Scientist: The target is a putative bacterial pterin-4-alpha-carbinolamine dehydratase: MIELSSKQCTESPGDGSALGQDETEELLSSLEPRWQLGEERKSISFTFTFDNYYQTMAFVNVVAQIAHQQNHHPELLISYRQCNIRYSTHSVGGLSVNDFICAAKINIAQKL

The starting minibinder is: MEIISVPEAMRRKEEFLERFLKDEESNAIVRMIMDGAKDTDDPNVWSIRLIVDKDGEEYELTLYYRPN

Colleague: All structures and binding effects here are predicted, not measured.

Scientist: Rate V6F with V30A as a change to binding. Binder helix residue Val6 has no steady contact, while strand residue Val30 makes a backbone hydrogen bond with target Ile78.

Colleague: Beneficial, by prediction, so this becomes the parent sequence. Phe6 rests against target Gln65 and His68, and Ala30 keeps the backbone bond. The ring probably helps by reaching a helix that valine cannot, though neither edit is tested alone.

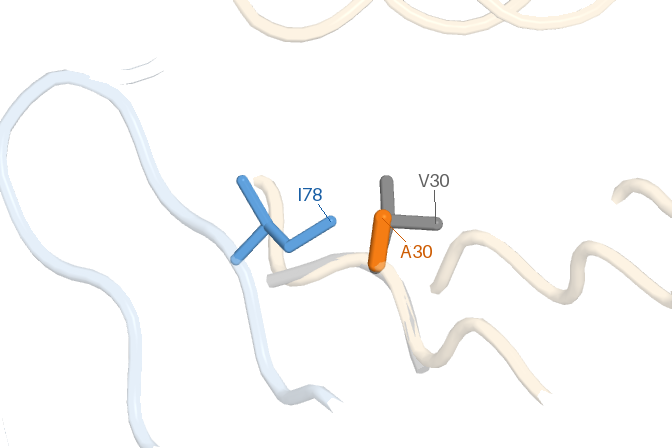
V30A beside target Ile78, with the old side chain gray, the new one orange and the target blue. Dashes in these pictures mark polar contacts in a single prediction; the description keeps to bonds found in a majority of the models.

Scientist: Sort F6L with L21F: stronger binder, weaker binder or no change. Phe6 touches target Gln65 and His68; Leu21, on the same binder helix, touches target Tyr53 and Ile78.

Colleague: A much weaker predicted binder. Leu6 loses target Gln65, and Phe21 trades target Ile78 for Ser79 and Tyr80. Shorter reach at 6 and a poorer fit at 21 may both contribute.

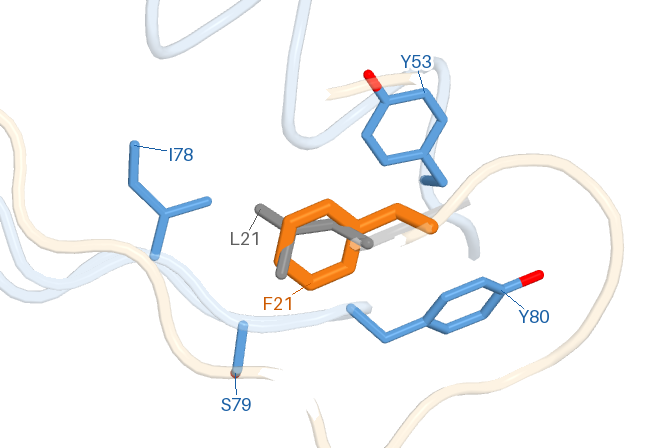
L21F among target Tyr53, Ile78, Ser79 and Tyr80.

Scientist: Would the strand edits M32V and M34L strengthen the grip? Met32 lies against target Leu76 and Ile78, and Met34 against target Ala64, Ala67 and His73.

Colleague: No, the modelled grip weakens. Val32 retains only target Leu76, and Leu34 only target His73. These branched side chains seem to lack methionine's reach.

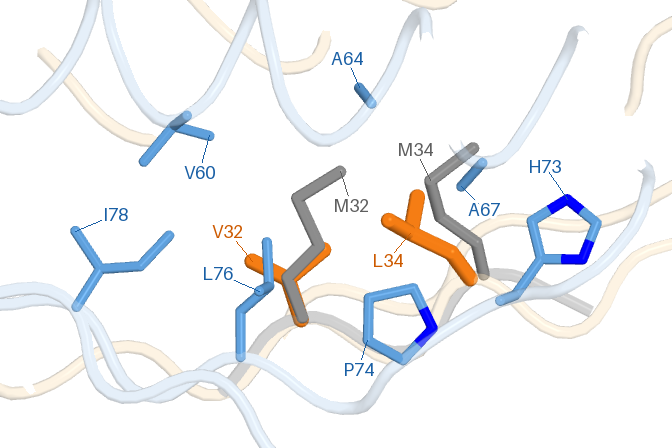
M32V and M34L near target Ala64, Ala67, His73, Leu76 and Ile78.

Scientist: Rate L17Y with R31E. Binder helix residue Leu17 touches target Met57; strand residue Arg31 touches target Leu77 and forms a salt bridge with Glu75.

Colleague: Harmful, the predictions suggest. Tyr17 adds contact with target Ile78, but Glu31 puts a negative charge beside target Glu75. Turning attraction into repulsion is the likeliest cost, though tyrosine may share the blame.

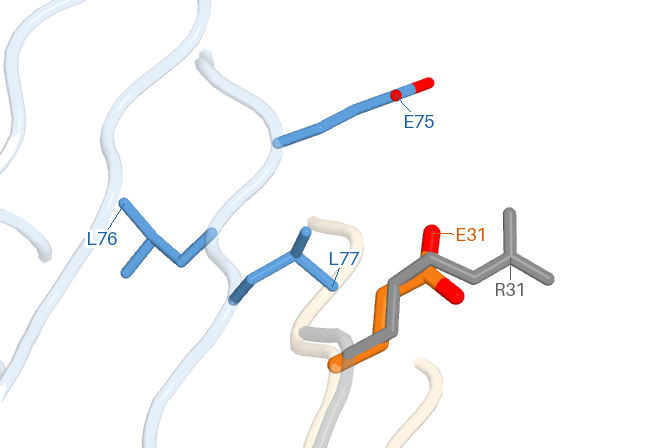
R31E beside target Glu75, Leu76 and Leu77.

Scientist: Is F6V with M32G stronger, weaker or unchanged? Phe6 meets target Gln65 and His68, and Met32 meets target Leu76 and Ile78.

Colleague: Far weaker, as computed. Val6 makes no lasting contact, and Gly32 keeps only its backbone bond to target Leu76. Both give up packing, and flexible glycine may also loosen the strand.

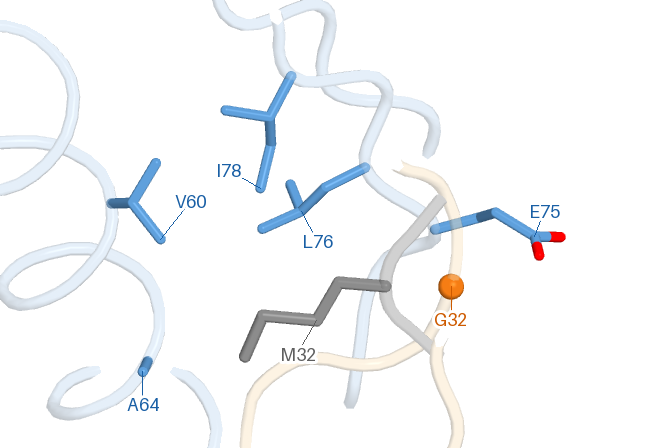
M32G near target Val60, Ala64, Leu76 and Ile78.

Scientist: Would E18D with M32F tighten binding? Binder helix residue Glu18 touches target Tyr53, with a backbone hydrogen bond, and Met32 touches target Leu76 and Ile78.

Colleague: Yes, predicted binding strengthens, and this becomes the parent sequence. Asp18 hydrogen-bonds to target Tyr53. Phe32 keeps methionine's contacts and adds target Val60 and Ala64. Its ring plausibly fills a hydrophobic space between the target's helix and strand, although Asp18 may contribute too.

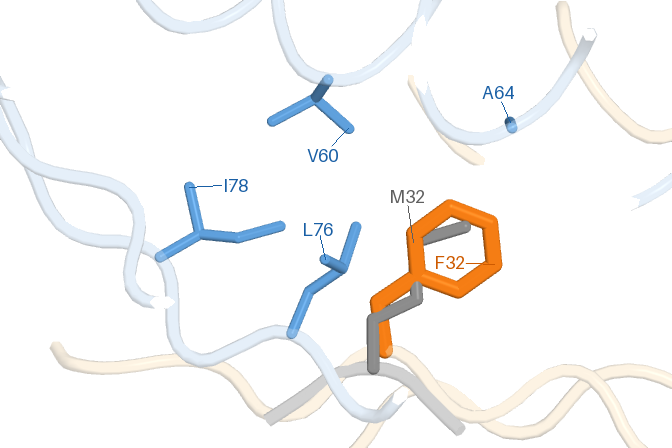
M32F among target Val60, Ala64, Leu76 and Ile78.

Scientist: Rate K22A with N27G. Binder helix residue Lys22 leans on target Tyr53, while loop residue Asn27 has no steady partner.

Colleague: Neutral, by prediction, so neither is kept. Ala22 still touches target Tyr53, and Gly27 gains no partner. Lysine's length and charge appear dispensable here.

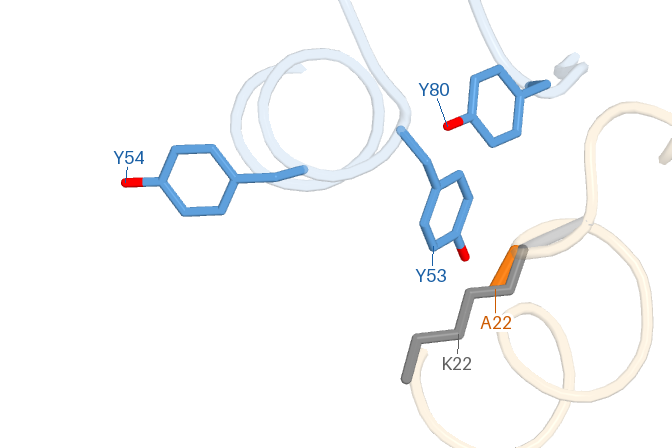
K22A near target Tyr53, Tyr54 and Tyr80.

Scientist: Which bin takes E14N with K22A? Binder helix residue Glu14 touches target Met57 and hydrogen-bonds to Asn61; Lys22 touches target Tyr53.

Colleague: No real change in computed binding, so the parent sequence stays. Ala22 keeps its contact, while Asn14 only grazes target Met57 and Asn61. The lost hydrogen bond may be worth little because water can replace it.

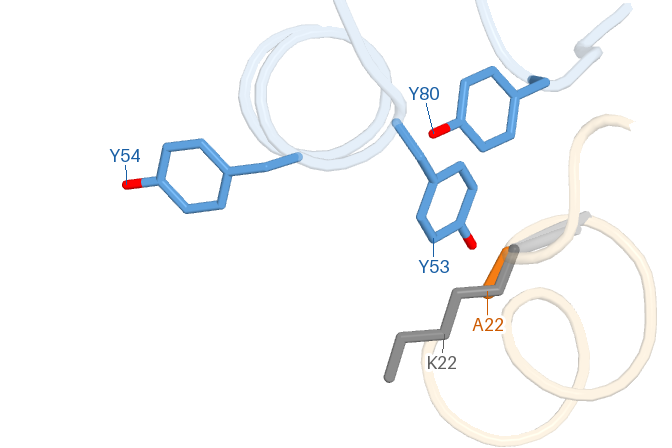
K22A beside target Tyr53, Tyr54 and Tyr80.

Scientist: Would L21F with F32Y improve the grip? Leu21 contacts target Tyr53 and Ile78; Phe32 contacts target Val60, Ala64, Leu76 and Ile78.

Colleague: No, it is expected to weaken. Phe21 again trades target Ile78 for Ser79 and Tyr80, and Tyr32 loses target Ala64. A hydroxyl may suit that hydrophobic space poorly, but Phe21 could also be responsible.

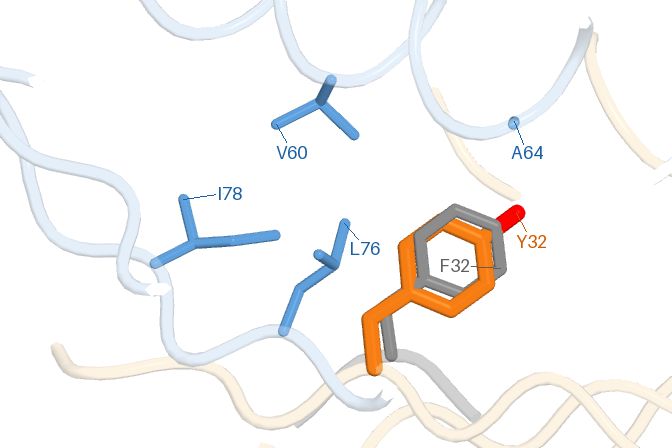
F32Y among target Val60, Ala64, Leu76 and Ile78.

Scientist: Rate L17Y, A30V, F32I and D35L together. Leu17 touches target Met57, Ala30 pairs with target Ile78, Phe32 spans the target's helix and strand, and Asp35 brushes target His73.

Colleague: Very harmful, by prediction. Ile32 loses target Val60 and Ala64, while the other edited positions keep their contacts. Losing the ring is the likeliest cause, though binder Glu14 also lets go of target Met57 and Asn61.

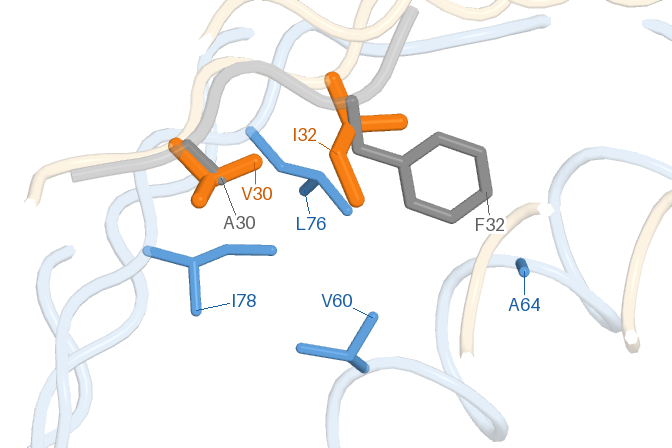
F32I and A30V near target Val60, Ala64, Leu76 and Ile78.

Scientist: Sort F6Y with L17F: stronger, weaker or no change. Phe6 now touches target His68, and Leu17 target Met57.

Colleague: Essentially no predicted change, so neither carries forward. Tyr6 adds a hydrogen bond to target Gln65, and Phe17 adds target Ile78. Both rings seem tolerated, but the extra contacts bring no evident gain.

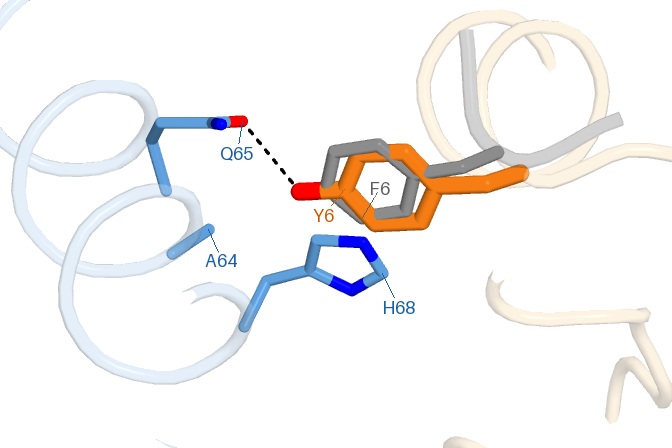
F6Y beside target Ala64, Gln65 and His68.

Scientist: Would E24I with M34H strengthen binding? Binder loop residue Glu24 touches target Tyr80 and forms a salt bridge with Arg81; Met34 touches target Ala64, Ala67 and His73.

Colleague: No, predicted binding falls sharply, and the binder's placement is too uncertain to assign contacts. Removing a salt bridge and putting polar histidine against the target's alanines could both hurt.

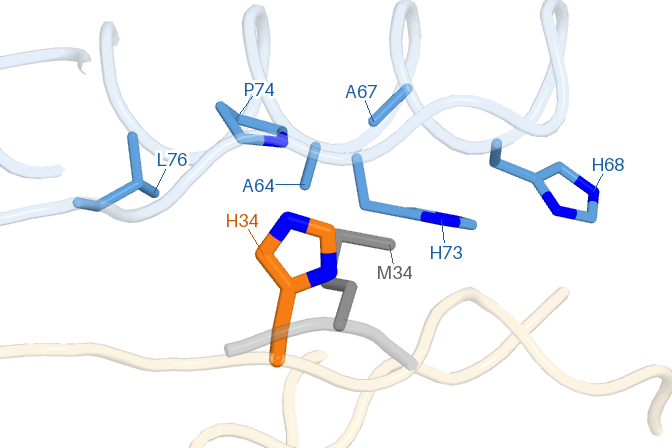
M34H near target Ala64, Ala67 and His73.

Scientist: Rate E24L with I29L. Glu24 meets target Tyr80 and Arg81, and binder strand residue Ile29 rests on target Leu77.

Colleague: Very harmful in the predictions, again with no reliable placement. Both designs replace Glu24 with a hydrophobic residue, suggesting that its charge or polarity matters, though neither isolates it.

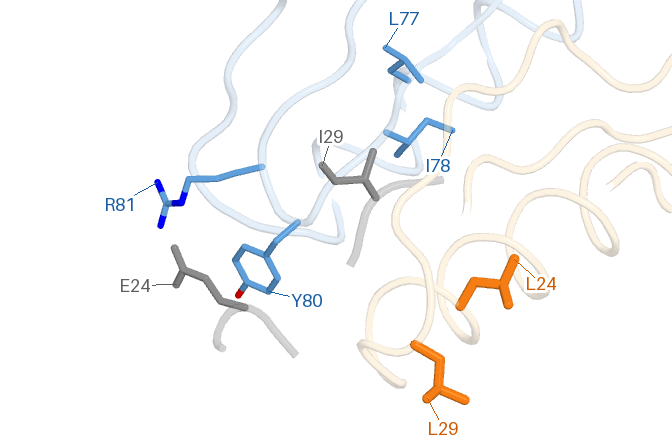
I29L and E24L laid onto the parent sequence's pose, near target Leu77, Tyr80 and Arg81.

Scientist: Which bin takes K13A, E60R, L63I and P67K? Binder helix residue Lys13 hydrogen-bonds to target Asn61, and loop residue Pro67 has a backbone bond to target His68. Glu60 and Leu63, on the binder's third strand, lack steady contacts.

Colleague: A stronger predicted binder, and the new parent sequence. Lys67 touches and hydrogen-bonds to target Asn71, while Ala13, Arg60 and Ile63 have no steady partners. Binder Phe6 and Met10 gain target Ala64, and Met10 also reaches Asn61, though binder Trp46 loses target His68 and Asn71. Small Ala13 may let the helix settle closer, but the credit cannot be divided.

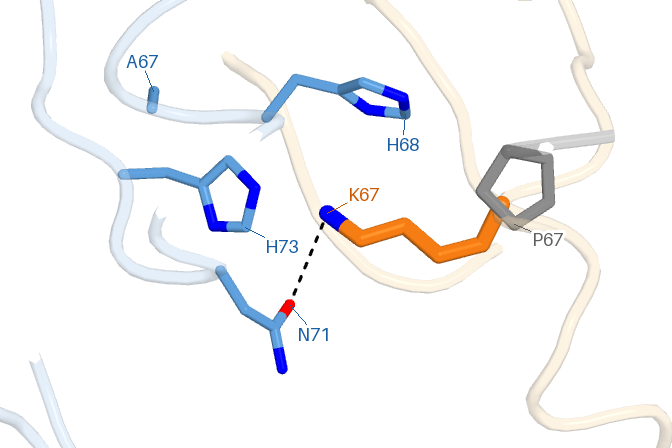
P67K near target Ala67, His68, Asn71 and His73.

Scientist: Would I29M with Y65H tighten the grip? Ile29 touches target Leu77, and Tyr65, on the binder's third strand, grazes target His68.

Colleague: No, the computed grip weakens. Met29 adds target Ser79, and His65 still only grazes its neighbour. Binder Arg31 loses target Leu77, and Lys67 its hydrogen bond to target Asn71, so the cost may be indirect.

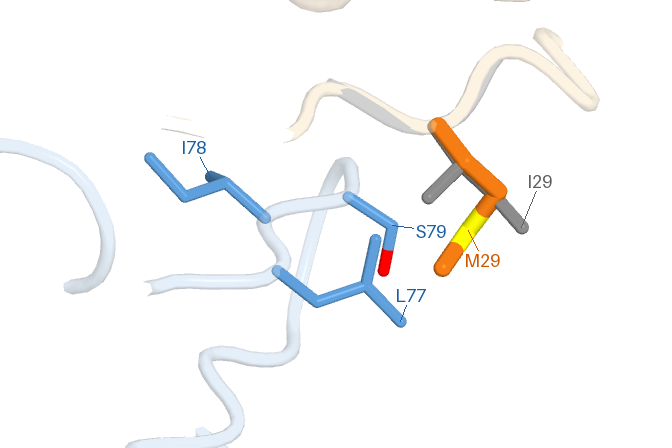
I29M beside target Leu77, Ile78 and Ser79.

Scientist: Rate L17I with K67Y. Leu17 touches target Met57, and Lys67 hydrogen-bonds to target Asn71.

Colleague: Neutral, by prediction, so the parent sequence stands. Ile17 keeps its contact, and Tyr67 touches and hydrogen-bonds to target His68, Asn71 and His73. Losses elsewhere may offset this: binder Asp18's backbone bond to target Tyr53, and Met34's contact with target Ala67.

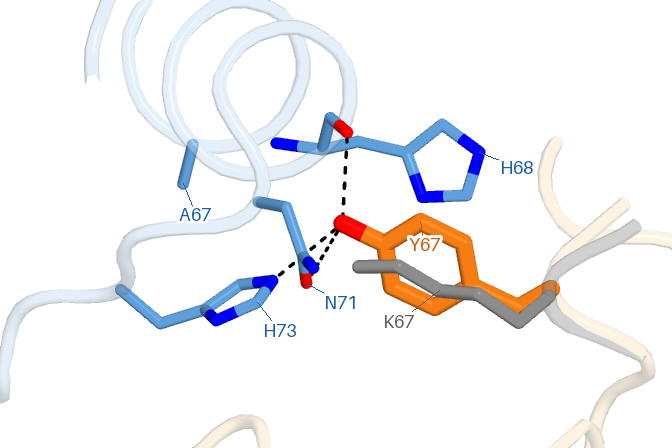
K67Y among target Ala67, His68, Asn71 and His73.

Scientist: Which design is best overall?

Colleague: The one carrying V6F, K13A, E18D, V30A, M32F, E60R, L63I and P67K. Its interface is confidently modelled, and it is predicted to bind far better than the start: MEIISFPEAMRRAEEFLDRFLKDEESNAIARFIMDGAKDTDDPNVWSIRLIVDKDGEEYRLTIYYRKN

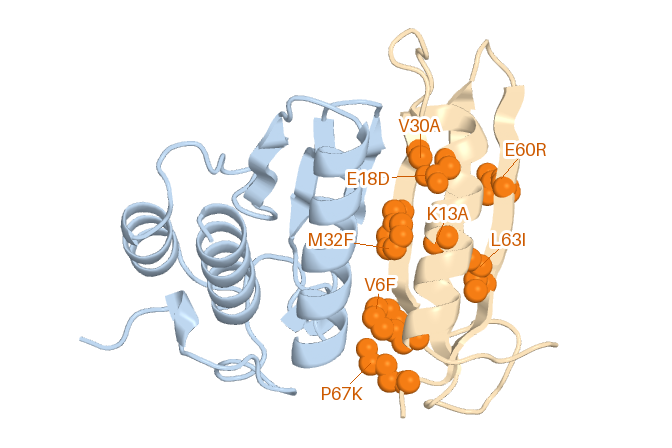
The final complex, with the target pale blue, the binder pale orange and side chains that differ from the start as orange spheres.

Scientist: What does this target want from a binder?

Colleague: The predictions favor a strand whose backbone pairs with target Ile78 and Leu76 through binder positions 30 and 32. On that strand they favor phenylalanine at 32 reaching target Val60 and Ala64, long hydrophobic methionine at 34, and a positive charge at 31 facing target Glu75. Elsewhere they favor an aromatic ring at 6 against target His68, leucine at 21 against target Tyr53 and Ile78, glutamate at 24 near target Tyr80, and perhaps a hydrogen-bonding side chain at 67 for target Asn71.

They disfavor smaller side chains at 6 or 32, a negative charge at 31, hydrophobic replacements at 24, phenylalanine at 21, and added polarity at 32 or 34. Because the edits come in groups, each preference remains an inference.